# Recognizing a Helical Face of RecX: A Minibinder Case Study

The target is a regulatory protein RecX from Cannabaceae, possibly shown here as a single domain. RecX proteins are best known as modulators of the recombinase RecA.

Target sequence: MENLINIKESSHGLSKLSMDRLFVQASKQWLRSRDAPKETRKTRIIRWLHYRGFSWDVISSIVKRLESSDPT

The binder is a 73-residue minibinder, and the trials begin from this design.

Starting binder sequence: MSQKQRILRRGKRLRRLLRPYMTERIFNDFKKVIDLVENAPEGDDSSLSSHAIQIDFLTEYAERAKARKLAAQ

The predicted pose of the binder on its target:
């Protein structure tokens, strides 16, 4: 009988589901700044995610995804 | 000099100059962001822009620590 151990993968980043949920939340914040210059929008999102404690790998992924979904 | 090389030169200089005022976490984040700039795909200006913003935040934290230390002398 095998022992099933839930190994939390916290050191490498977030699961796909957690990333999708974070992206949804970040998208709402991104839309609030839609009238600002792109650099200002990115600074606000990076600051917001940084204060929530996310690593730069996670933050940079989210920002890249936001920019891909918004061609401006 | 390319924007990538400008960001790298600035980031490496700031990391070196501000090292005494960095926590281990800030120093590790500096190393990570510089590594990401070094490995950025050619022509990926949006990623470079985001990395430069992160370097600015890390620099601000280290500069605040420097100012506090100098004020305490």
């Amino acid at each position: 009988m095998e022992n099933l151990i839930n190994i939390k993968e916290s050191s490498h980043g977030l699961s796909k589901l957690s990333m999708d949920r974070l992206f949804v939340q970040a998208s709402k914040q991104w839309l609030r700044s839609r009238d600002a210059p792109k650099e200002t929008r990115k600074t606000r999102i990076i600051r917001w995610l940084h204060y929530r404690g996310f690593s730069w790998d996670v933050i940079s992924s989210i920002v890249k995804r936001l920019e891909s979904s918004d061609p401006t | 000099m390319s924007q990538k090389q400008r960001i790298l030169r600035r980031g490496k200089r700031l990391r070196r100059l501000l090292r005494p005022y960095m926590t281990e976490r800030i120093f590790n984040d500096f190393k990570k962001v510089i590594d990401l700039v070094e490995n950025a795909p050619e022509g990926d200006d949006s990623s470079l822009s985001s990395h430069a913003i992160q370097i600015d935040f890390l620099t601000e934290y280290a500069e605040r620590a420097k100012a506090r230390k100098l004020a305490a002398q």

The site is a helical face of the target that mixes nonpolar surface, at Ile46 and Trp56, with charged residues: Glu39, Lys42, Arg47, Asp57 and Lys64. The starting binder meets it mainly with its second and third helices. Binder Lys32 pairs with target Asp57, binder Val33 and His51 lie against target Trp56, and binder Ile53 and Phe57 cover target Ile46. Binder Ser46, Ser49 and Ser50 hydrogen-bond around target Lys42.

Structures and binding outcomes alike are computed, not measured. Each trial is compared with the baseline, the best design so far.

## Asp44 to Glu

The comment attached to Asp44 to Glu is that it seems to hurt binding, with a large predicted loss. The baseline stays as it is. Asp44 sits in a binder loop and forms a salt bridge with target Lys64. Glutamate keeps the negative charge but is longer, and the model no longer places the binder reliably. The extra length may suit this spot poorly, though no contacts remain to confirm it.

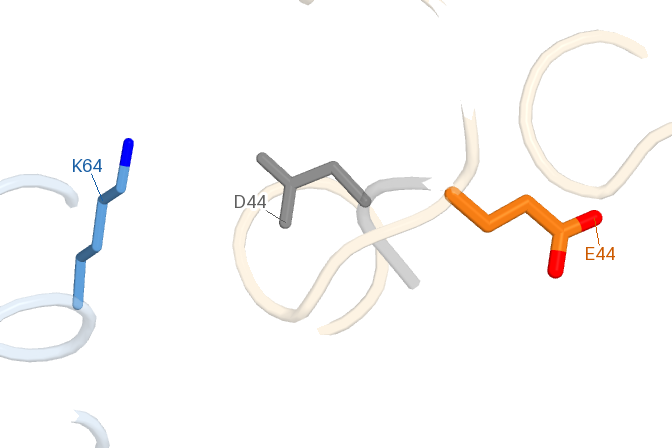
Binder Asp44 to Glu near target Lys64, with the old side chain in gray, the new one in orange and the target in blue. The close-ups each come from a single predicted structure, whose polar contacts are dashed; a bond that most other predictions lack is treated as absent in the text.

## Lys32 to Asn, Leu36 to Arg, Ile53 to Tyr, Gln54 to Leu

Together, these four substitutions are likely, relative to the baseline, to be strongly detrimental to binding the target, so they are not kept. In the baseline, Lys32 pairs with target Asp57, Leu36 grazes target Trp56 and Asp57, Ile53 covers target Ile46, and Gln54 lies against Trp56. The changed binder has no dependable predicted placement. Asparagine lacks lysine's positive charge, which may contribute, but the four effects cannot be separated.

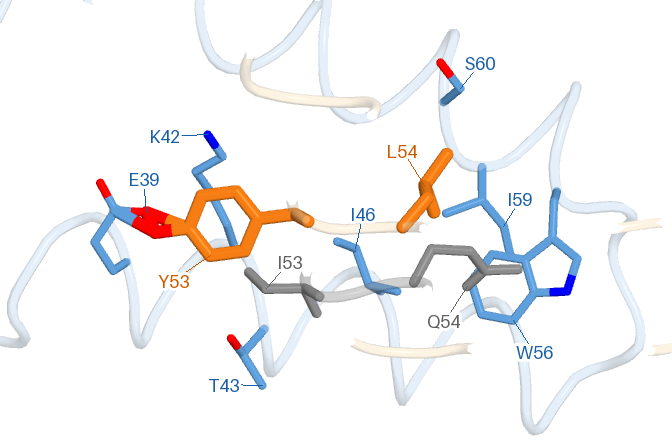
Binder Ile53 to Tyr and Gln54 to Leu, near target residues including Ile46 and Trp56.

## Phe57 to Ile

Think of Phe57 to Ile as an upgrade to binding, and a large one by prediction. It becomes the new baseline. On the third helix, both side chains lie against target Ile46 and Arg47. Isoleucine is smaller and not aromatic, so it may fit this surface with less crowding. The new model also shows binder Asp29 hydrogen-bonding to target His50 and binder Glu60 in a salt bridge with target Arg47.

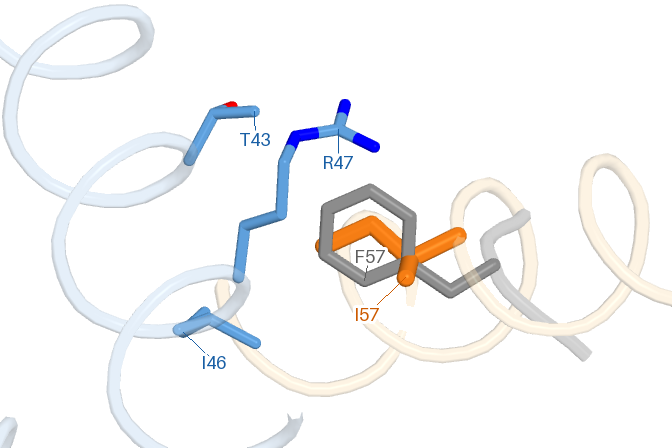
Binder Phe57 to Ile beside target Thr43, Ile46 and Arg47.

## Arg25 to Tyr, Ile26 to Gly, His51 to Phe, Leu58 to Met

When introduced into this binder together, these four substitutions are predicted to impair binding to the target severely. The baseline is unchanged. The binder takes up a different pose. Arg25 loses its hydrogen bonds to target His50, and Tyr25 lies against His50 and Tyr51 instead. Residue 51 loses its steady contact with target Trp56, and Met58 loses Leu58's packing against His50. Phenylalanine cannot replace histidine's hydrogen bond to Trp56, one plausible cost among several.

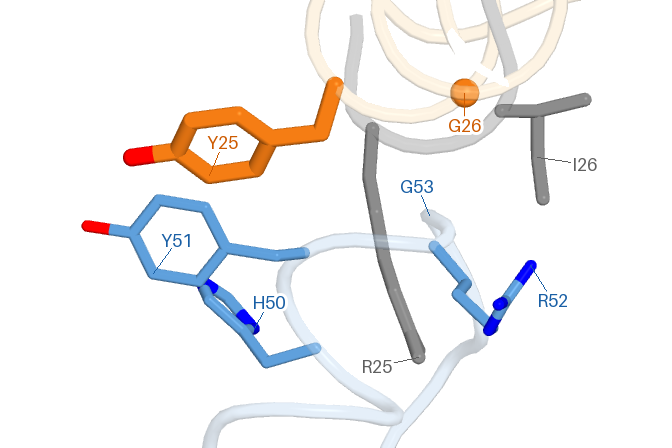
Binder Arg25 to Tyr and Ile26 to Gly near target His50, Tyr51, Arg52 and Gly53, with the old binder laid onto the new pose.

## Gln54 to Tyr

The modeled complex suggests that Gln54 to Tyr, versus the baseline, plainly tightens binding to the target. This design is carried forward. Glutamine touches only target Trp56, whereas tyrosine reaches Ile46, His50 and Trp56 and hydrogen-bonds to His50. A large aromatic ring with a polar hydroxyl probably suits this mixed surface. The gain comes despite the loss of Asp29's hydrogen bond to His50 and of Leu36's packing against Trp56.

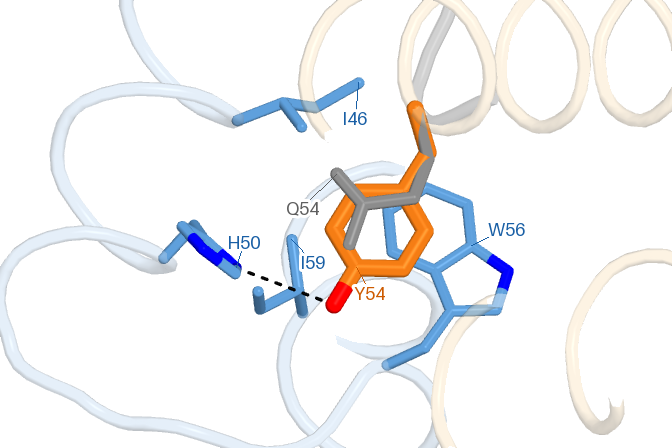
Binder Gln54 to Tyr among target Ile46, His50, Trp56 and Ile59.

## Ile26 to Ala, Ile53 to Leu, Tyr54 to Phe, Ile57 to Leu

The comment attached to this set is that it seems to hurt binding, and the predicted drop is large. The baseline stands. The pose shifts. Leu53 keeps target Lys42 and Ile46 but loses Glu39 and Thr43. Phe54 loses Ile46 and the hydrogen bond to His50, while Leu57 trades Ile46 for His50. Leucine branches differently from isoleucine, which may disturb the packing, but no single change can be blamed.

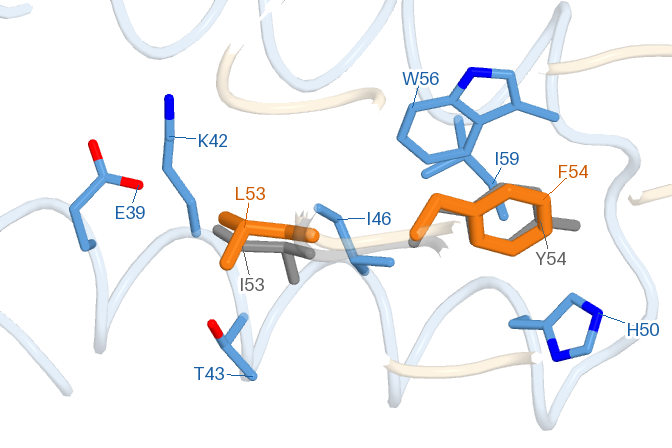
Binder Ile53 to Leu and Tyr54 to Phe, near target residues including Lys42, Ile46 and His50.

## Arg25 to Lys, Phe30 to Met, Leu36 to Asp, Lys69 to Ala

As a group, these substitutions are likely, relative to the baseline, to be beneficial for binding the target, by a plain margin. They are all carried forward. Residues 30 and 69 have no steady target contact before or after, and residue 25 only skims the target. Asp36 sits near target Asp57, an unfavorable pairing of like charges. Asp29 regains its hydrogen bond to His50 and Leu58 now lies against that residue, but Tyr54 loses its hydrogen bond there and Ser50 its packing on Trp56. The contacts do not show which change helps.

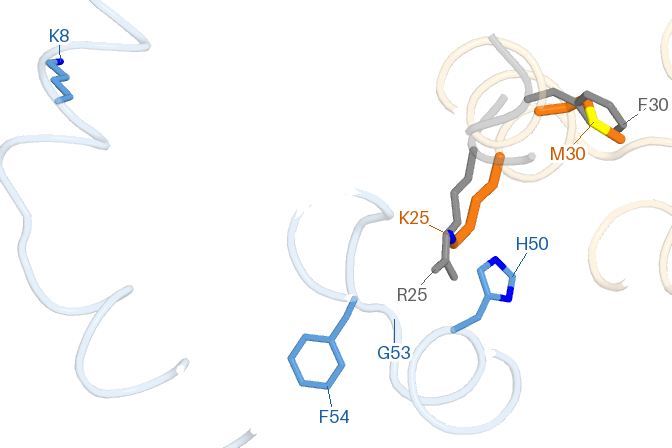
Binder Arg25 to Lys and Phe30 to Met near target Lys8, His50, Gly53 and Phe54.

## Gln5 to Glu, Ile26 to Val, Asp36 to Ile, Tyr54 to Met

Think of this combination as a downgrade to binding, predicted to be a large one. The baseline is retained. Met54 still lies against target Ile46, His50 and Trp56, and Ile36 removes the like-charge approach to target Asp57. Residue 5 has no steady contact either way. Methionine lacks tyrosine's aromatic ring and hydroxyl, which may matter, but the listed contacts do not explain so large a loss.

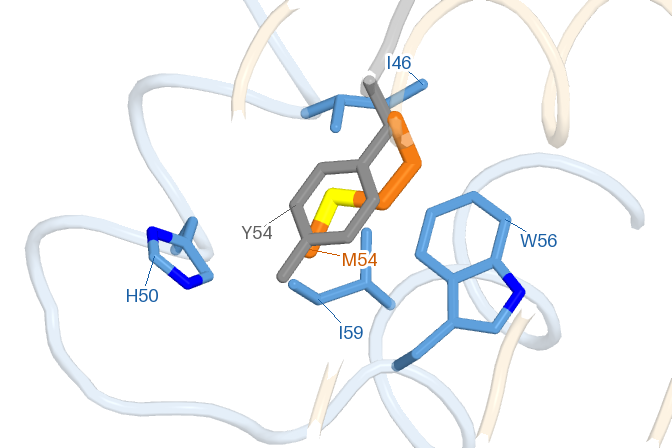
Binder Tyr54 to Met beside target Ile46, His50, Trp56 and Ile59.

## Ile57 to Val

When introduced into this binder, Ile57 to Val has essentially no predicted effect on binding to the target. The baseline is left unchanged. Valine, one carbon smaller, still lies against target Arg47 but gives up Ile46. Binder Arg64 also no longer sits close to Arg47, its like-charged neighbor. Both side chains are compact, branched and nonpolar, which probably explains the tolerance.

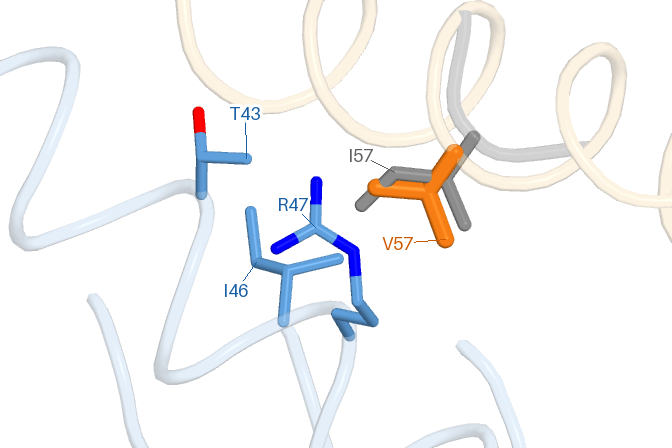
Binder Ile57 to Val beside target Thr43, Ile46 and Arg47.

## Ser50 to Gly

The modeled complex suggests that Ser50 to Gly, versus the baseline, greatly loosens binding to the target. The substitution is dropped. Serine hydrogen-bonds to target Lys42, and glycine has no side chain to do so. Ser49 picks up a bond to Lys42, but Ser46 loses its backbone bond to that residue and Asp29 its bond to His50. Glycine also tends to loosen helices, so both the missing hydroxyl and added flexibility may contribute.

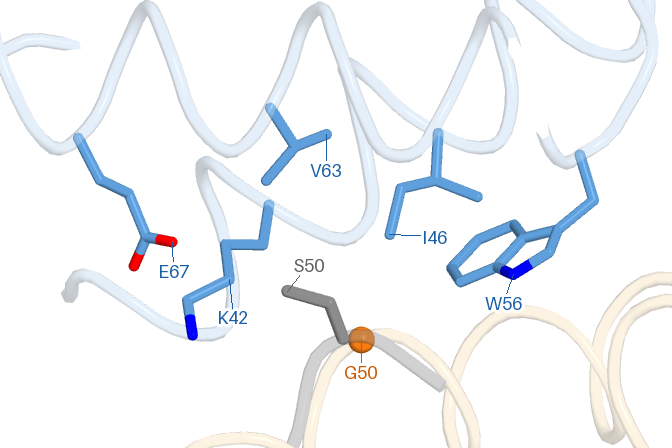
Binder Ser50 to Gly near target Lys42, Ile46, Trp56, Val63 and Glu67.

## His51 to Lys, Ile53 to Lys, Glu60 to Asp, Tyr61 to Phe

The comment attached to these four is that they seem to hurt binding, with a large predicted loss. The baseline does not move. Lys51 still lies against target Trp56 but loses the hydrogen bond. Lys53 keeps isoleucine's neighbors and adds a salt bridge with target Glu39. Asp60 gives up the salt bridge with target Arg47, perhaps because it is shorter than glutamate. Phe61 still covers His50. The new charge pair evidently does not rescue the set.

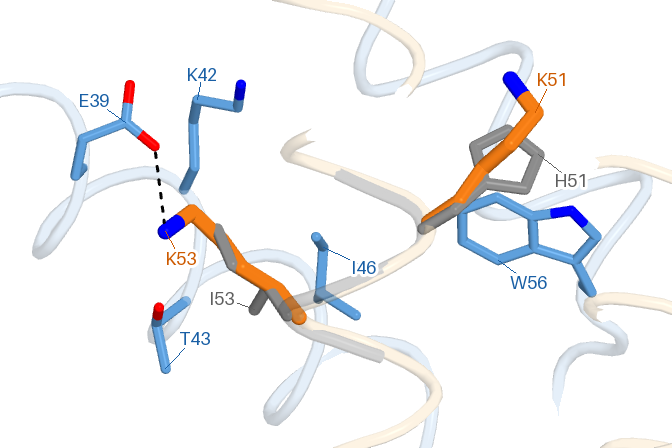
Binder His51 to Lys and Ile53 to Lys, near target residues including Glu39, Lys42 and Trp56.

## Ile53 to Leu, Tyr54 to Asp, Glu60 to Leu, Tyr61 to Trp

This combination is likely, relative to the baseline, to be severely detrimental to binding the target, and it is set aside. The model gives no trustworthy arrangement of the complex, so new contacts cannot be read. What is at stake is clear from the baseline: Ile53 and Tyr54 cover target Ile46, Glu60 pairs with Arg47, and Tyr61 lies against His50. Replacing glutamate with leucine removes the charge facing Arg47, one likely cost among several.

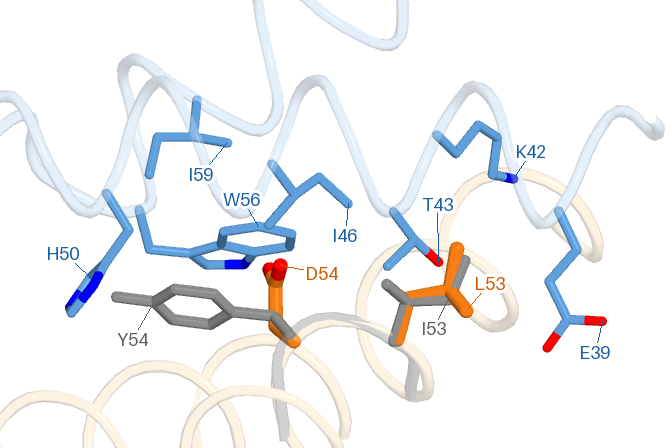
Binder Ile53 to Leu and Tyr54 to Asp, near target residues including Ile46, His50 and Trp56, with the variant laid onto the earlier design's pose.

## Tyr54 to Phe

Think of Tyr54 to Phe as a downgrade to binding, plain rather than large by prediction. Tyrosine stays in the baseline. Phenylalanine keeps target Ile46, His50 and Trp56 and even adds Ile59, so lost packing is not the reason. Only the hydroxyl is missing; its polarity may help, although the baseline shows no hydrogen bond from it. Binder Ser46 also loses its hydrogen bonds to target Lys42 and Glu67.

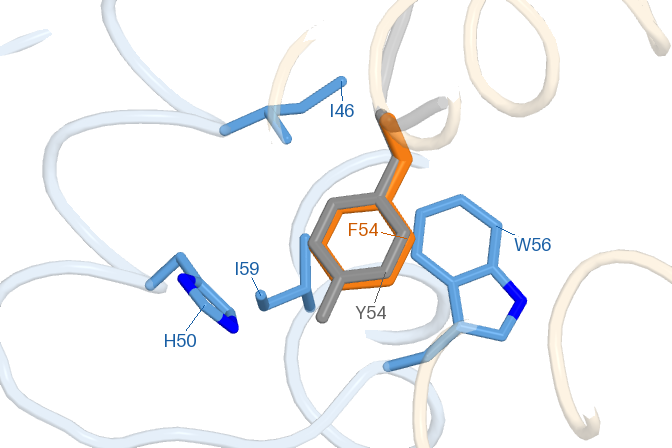
Binder Tyr54 to Phe among target Ile46, His50, Trp56 and Ile59.

## Val33 to Lys

When introduced into this binder, Val33 to Lys is predicted to impair binding to the target severely, so valine remains. Valine lies against target Trp56. Lysine instead pairs with target Glu39, close to the like-charged Lys42, in a different pose. A charged side chain is probably a poor replacement for a small nonpolar one facing tryptophan.

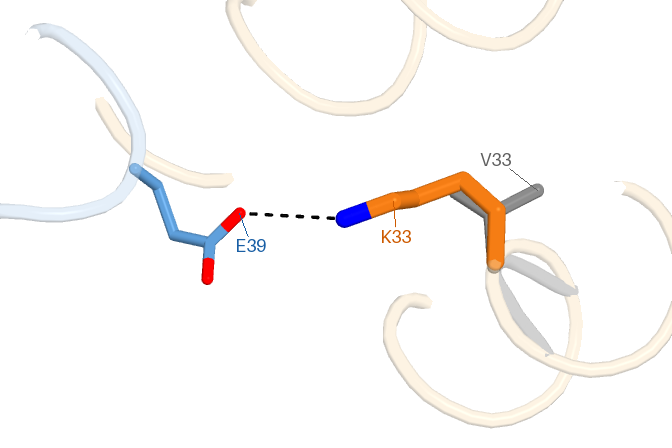
Binder Val33 to Lys near target Glu39, with the old binder laid onto the new pose.

## Ile26 to Leu

The modeled complex suggests that Ile26 to Leu, versus the baseline, does not appreciably change binding to the target. Isoleucine is kept. It only brushes target His50, and leucine makes no steady contact. Swapping similar nonpolar side chains at the interface's edge probably costs little.

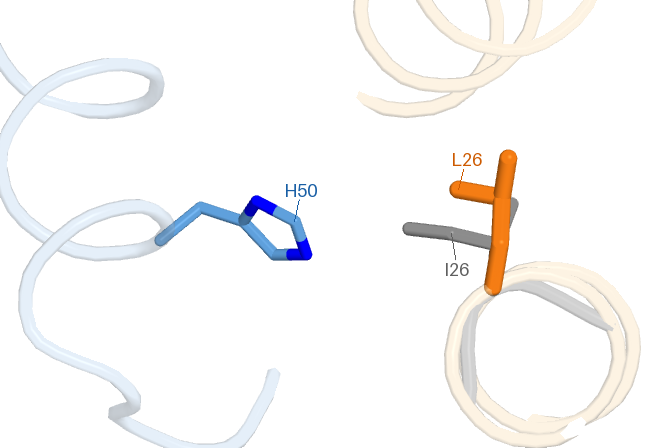
Binder Ile26 to Leu near target His50.

## Arg64 to Gln

The comment attached to Arg64 to Gln is that it seems not to matter for binding, as far as the prediction can tell. The baseline keeps arginine. Arg64 sits near target Arg47, and neutral glutamine removes that like-charge approach without gaining a steady contact. The repulsion was probably weak to begin with.

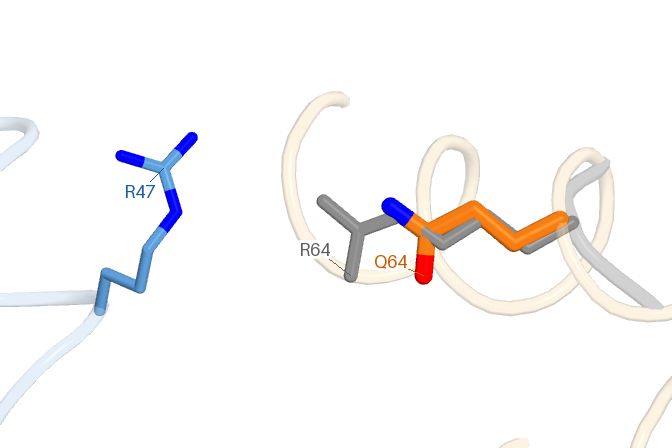
Binder Arg64 to Gln near target Arg47.

## Asp36 to Lys, Tyr54 to Phe, Ile57 to Pro, Tyr61 to Ala

This set is likely, relative to the baseline, to be strongly detrimental to binding the target, and none of it is kept. The model offers no reliable pose. Proline usually disrupts the middle of a helix, so Ile57 to Pro is a plausible contributor. Alanine also removes most of the side chain that Tyr61 lays against target His50, and the individual shares remain unknown.

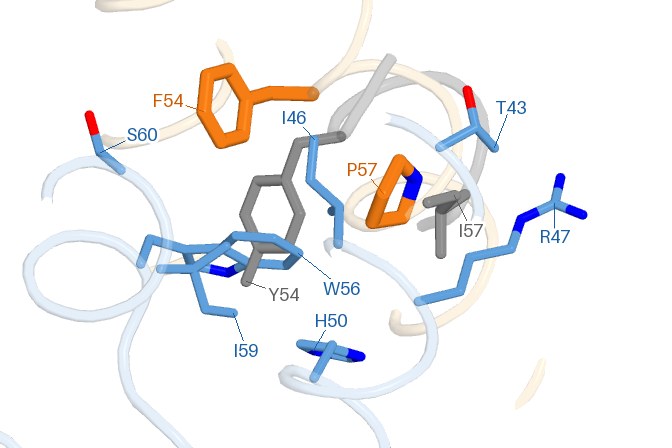
Binder Tyr54 to Phe and Ile57 to Pro, near target residues including Ile46, Arg47 and His50.

## The final design

The overall best is the baseline set by the group Arg25 to Lys, Phe30 to Met, Leu36 to Asp and Lys69 to Ala, which also carries Ile57 and Tyr54. It is predicted to bind far better than the starting design.

Final binder sequence: MSQKQRILRRGKRLRRLLRPYMTEKIFNDMKKVIDDVENAPEGDDSSLSSHAIYIDILTEYAERAKARALAAQ

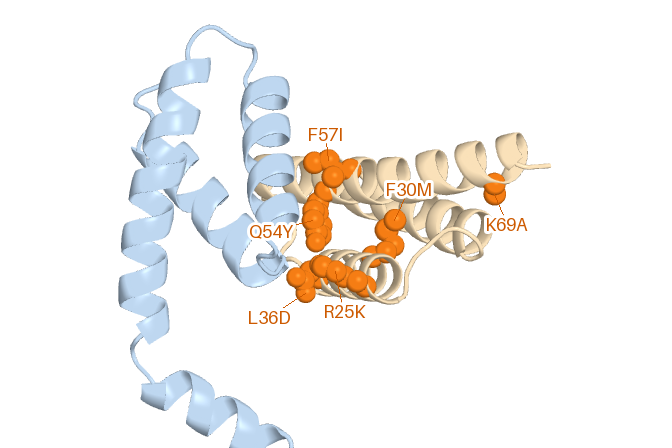
The whole final complex, with the target in pale blue, the binder in pale orange and side chains that differ from the start as orange spheres.

## What this target wants from a binder

The predictions favor a third binder helix that lays nonpolar and aromatic side chains over target Ile46, His50 and Trp56, with polar groups placed around them. Position 57 favors a compact, branched aliphatic: isoleucine is predicted to beat phenylalanine clearly, and valine to match it. Position 54 favors tyrosine over both glutamine and phenylalanine, so ring and hydroxyl both appear useful.

Serine at position 50, near target Lys42, and valine at position 33, against Trp56, look important: glycine and lysine, respectively, are each predicted to be costly on their own. Asp44 also tolerates glutamate poorly in the starting design, though its link to target Lys64 is absent from the final interface.

Other lessons are less certain because the edits came in groups. Keeping Ile53 over Ile46, His51 beside Trp56, Glu60 opposite Arg47 and Lys32 opposite Asp57 is consistent with every trial, but none was tested alone. The benefit of the group containing Asp36 cannot be assigned to that residue, which sits near a like charge.

Positions 26 and 64 seem forgiving of Ile26 to Leu and Arg64 to Gln. Elsewhere, the predictions advise against placing lysine where valine meets tryptophan, removing the serine near Lys42, or trusting a new salt bridge to make up for disrupted packing.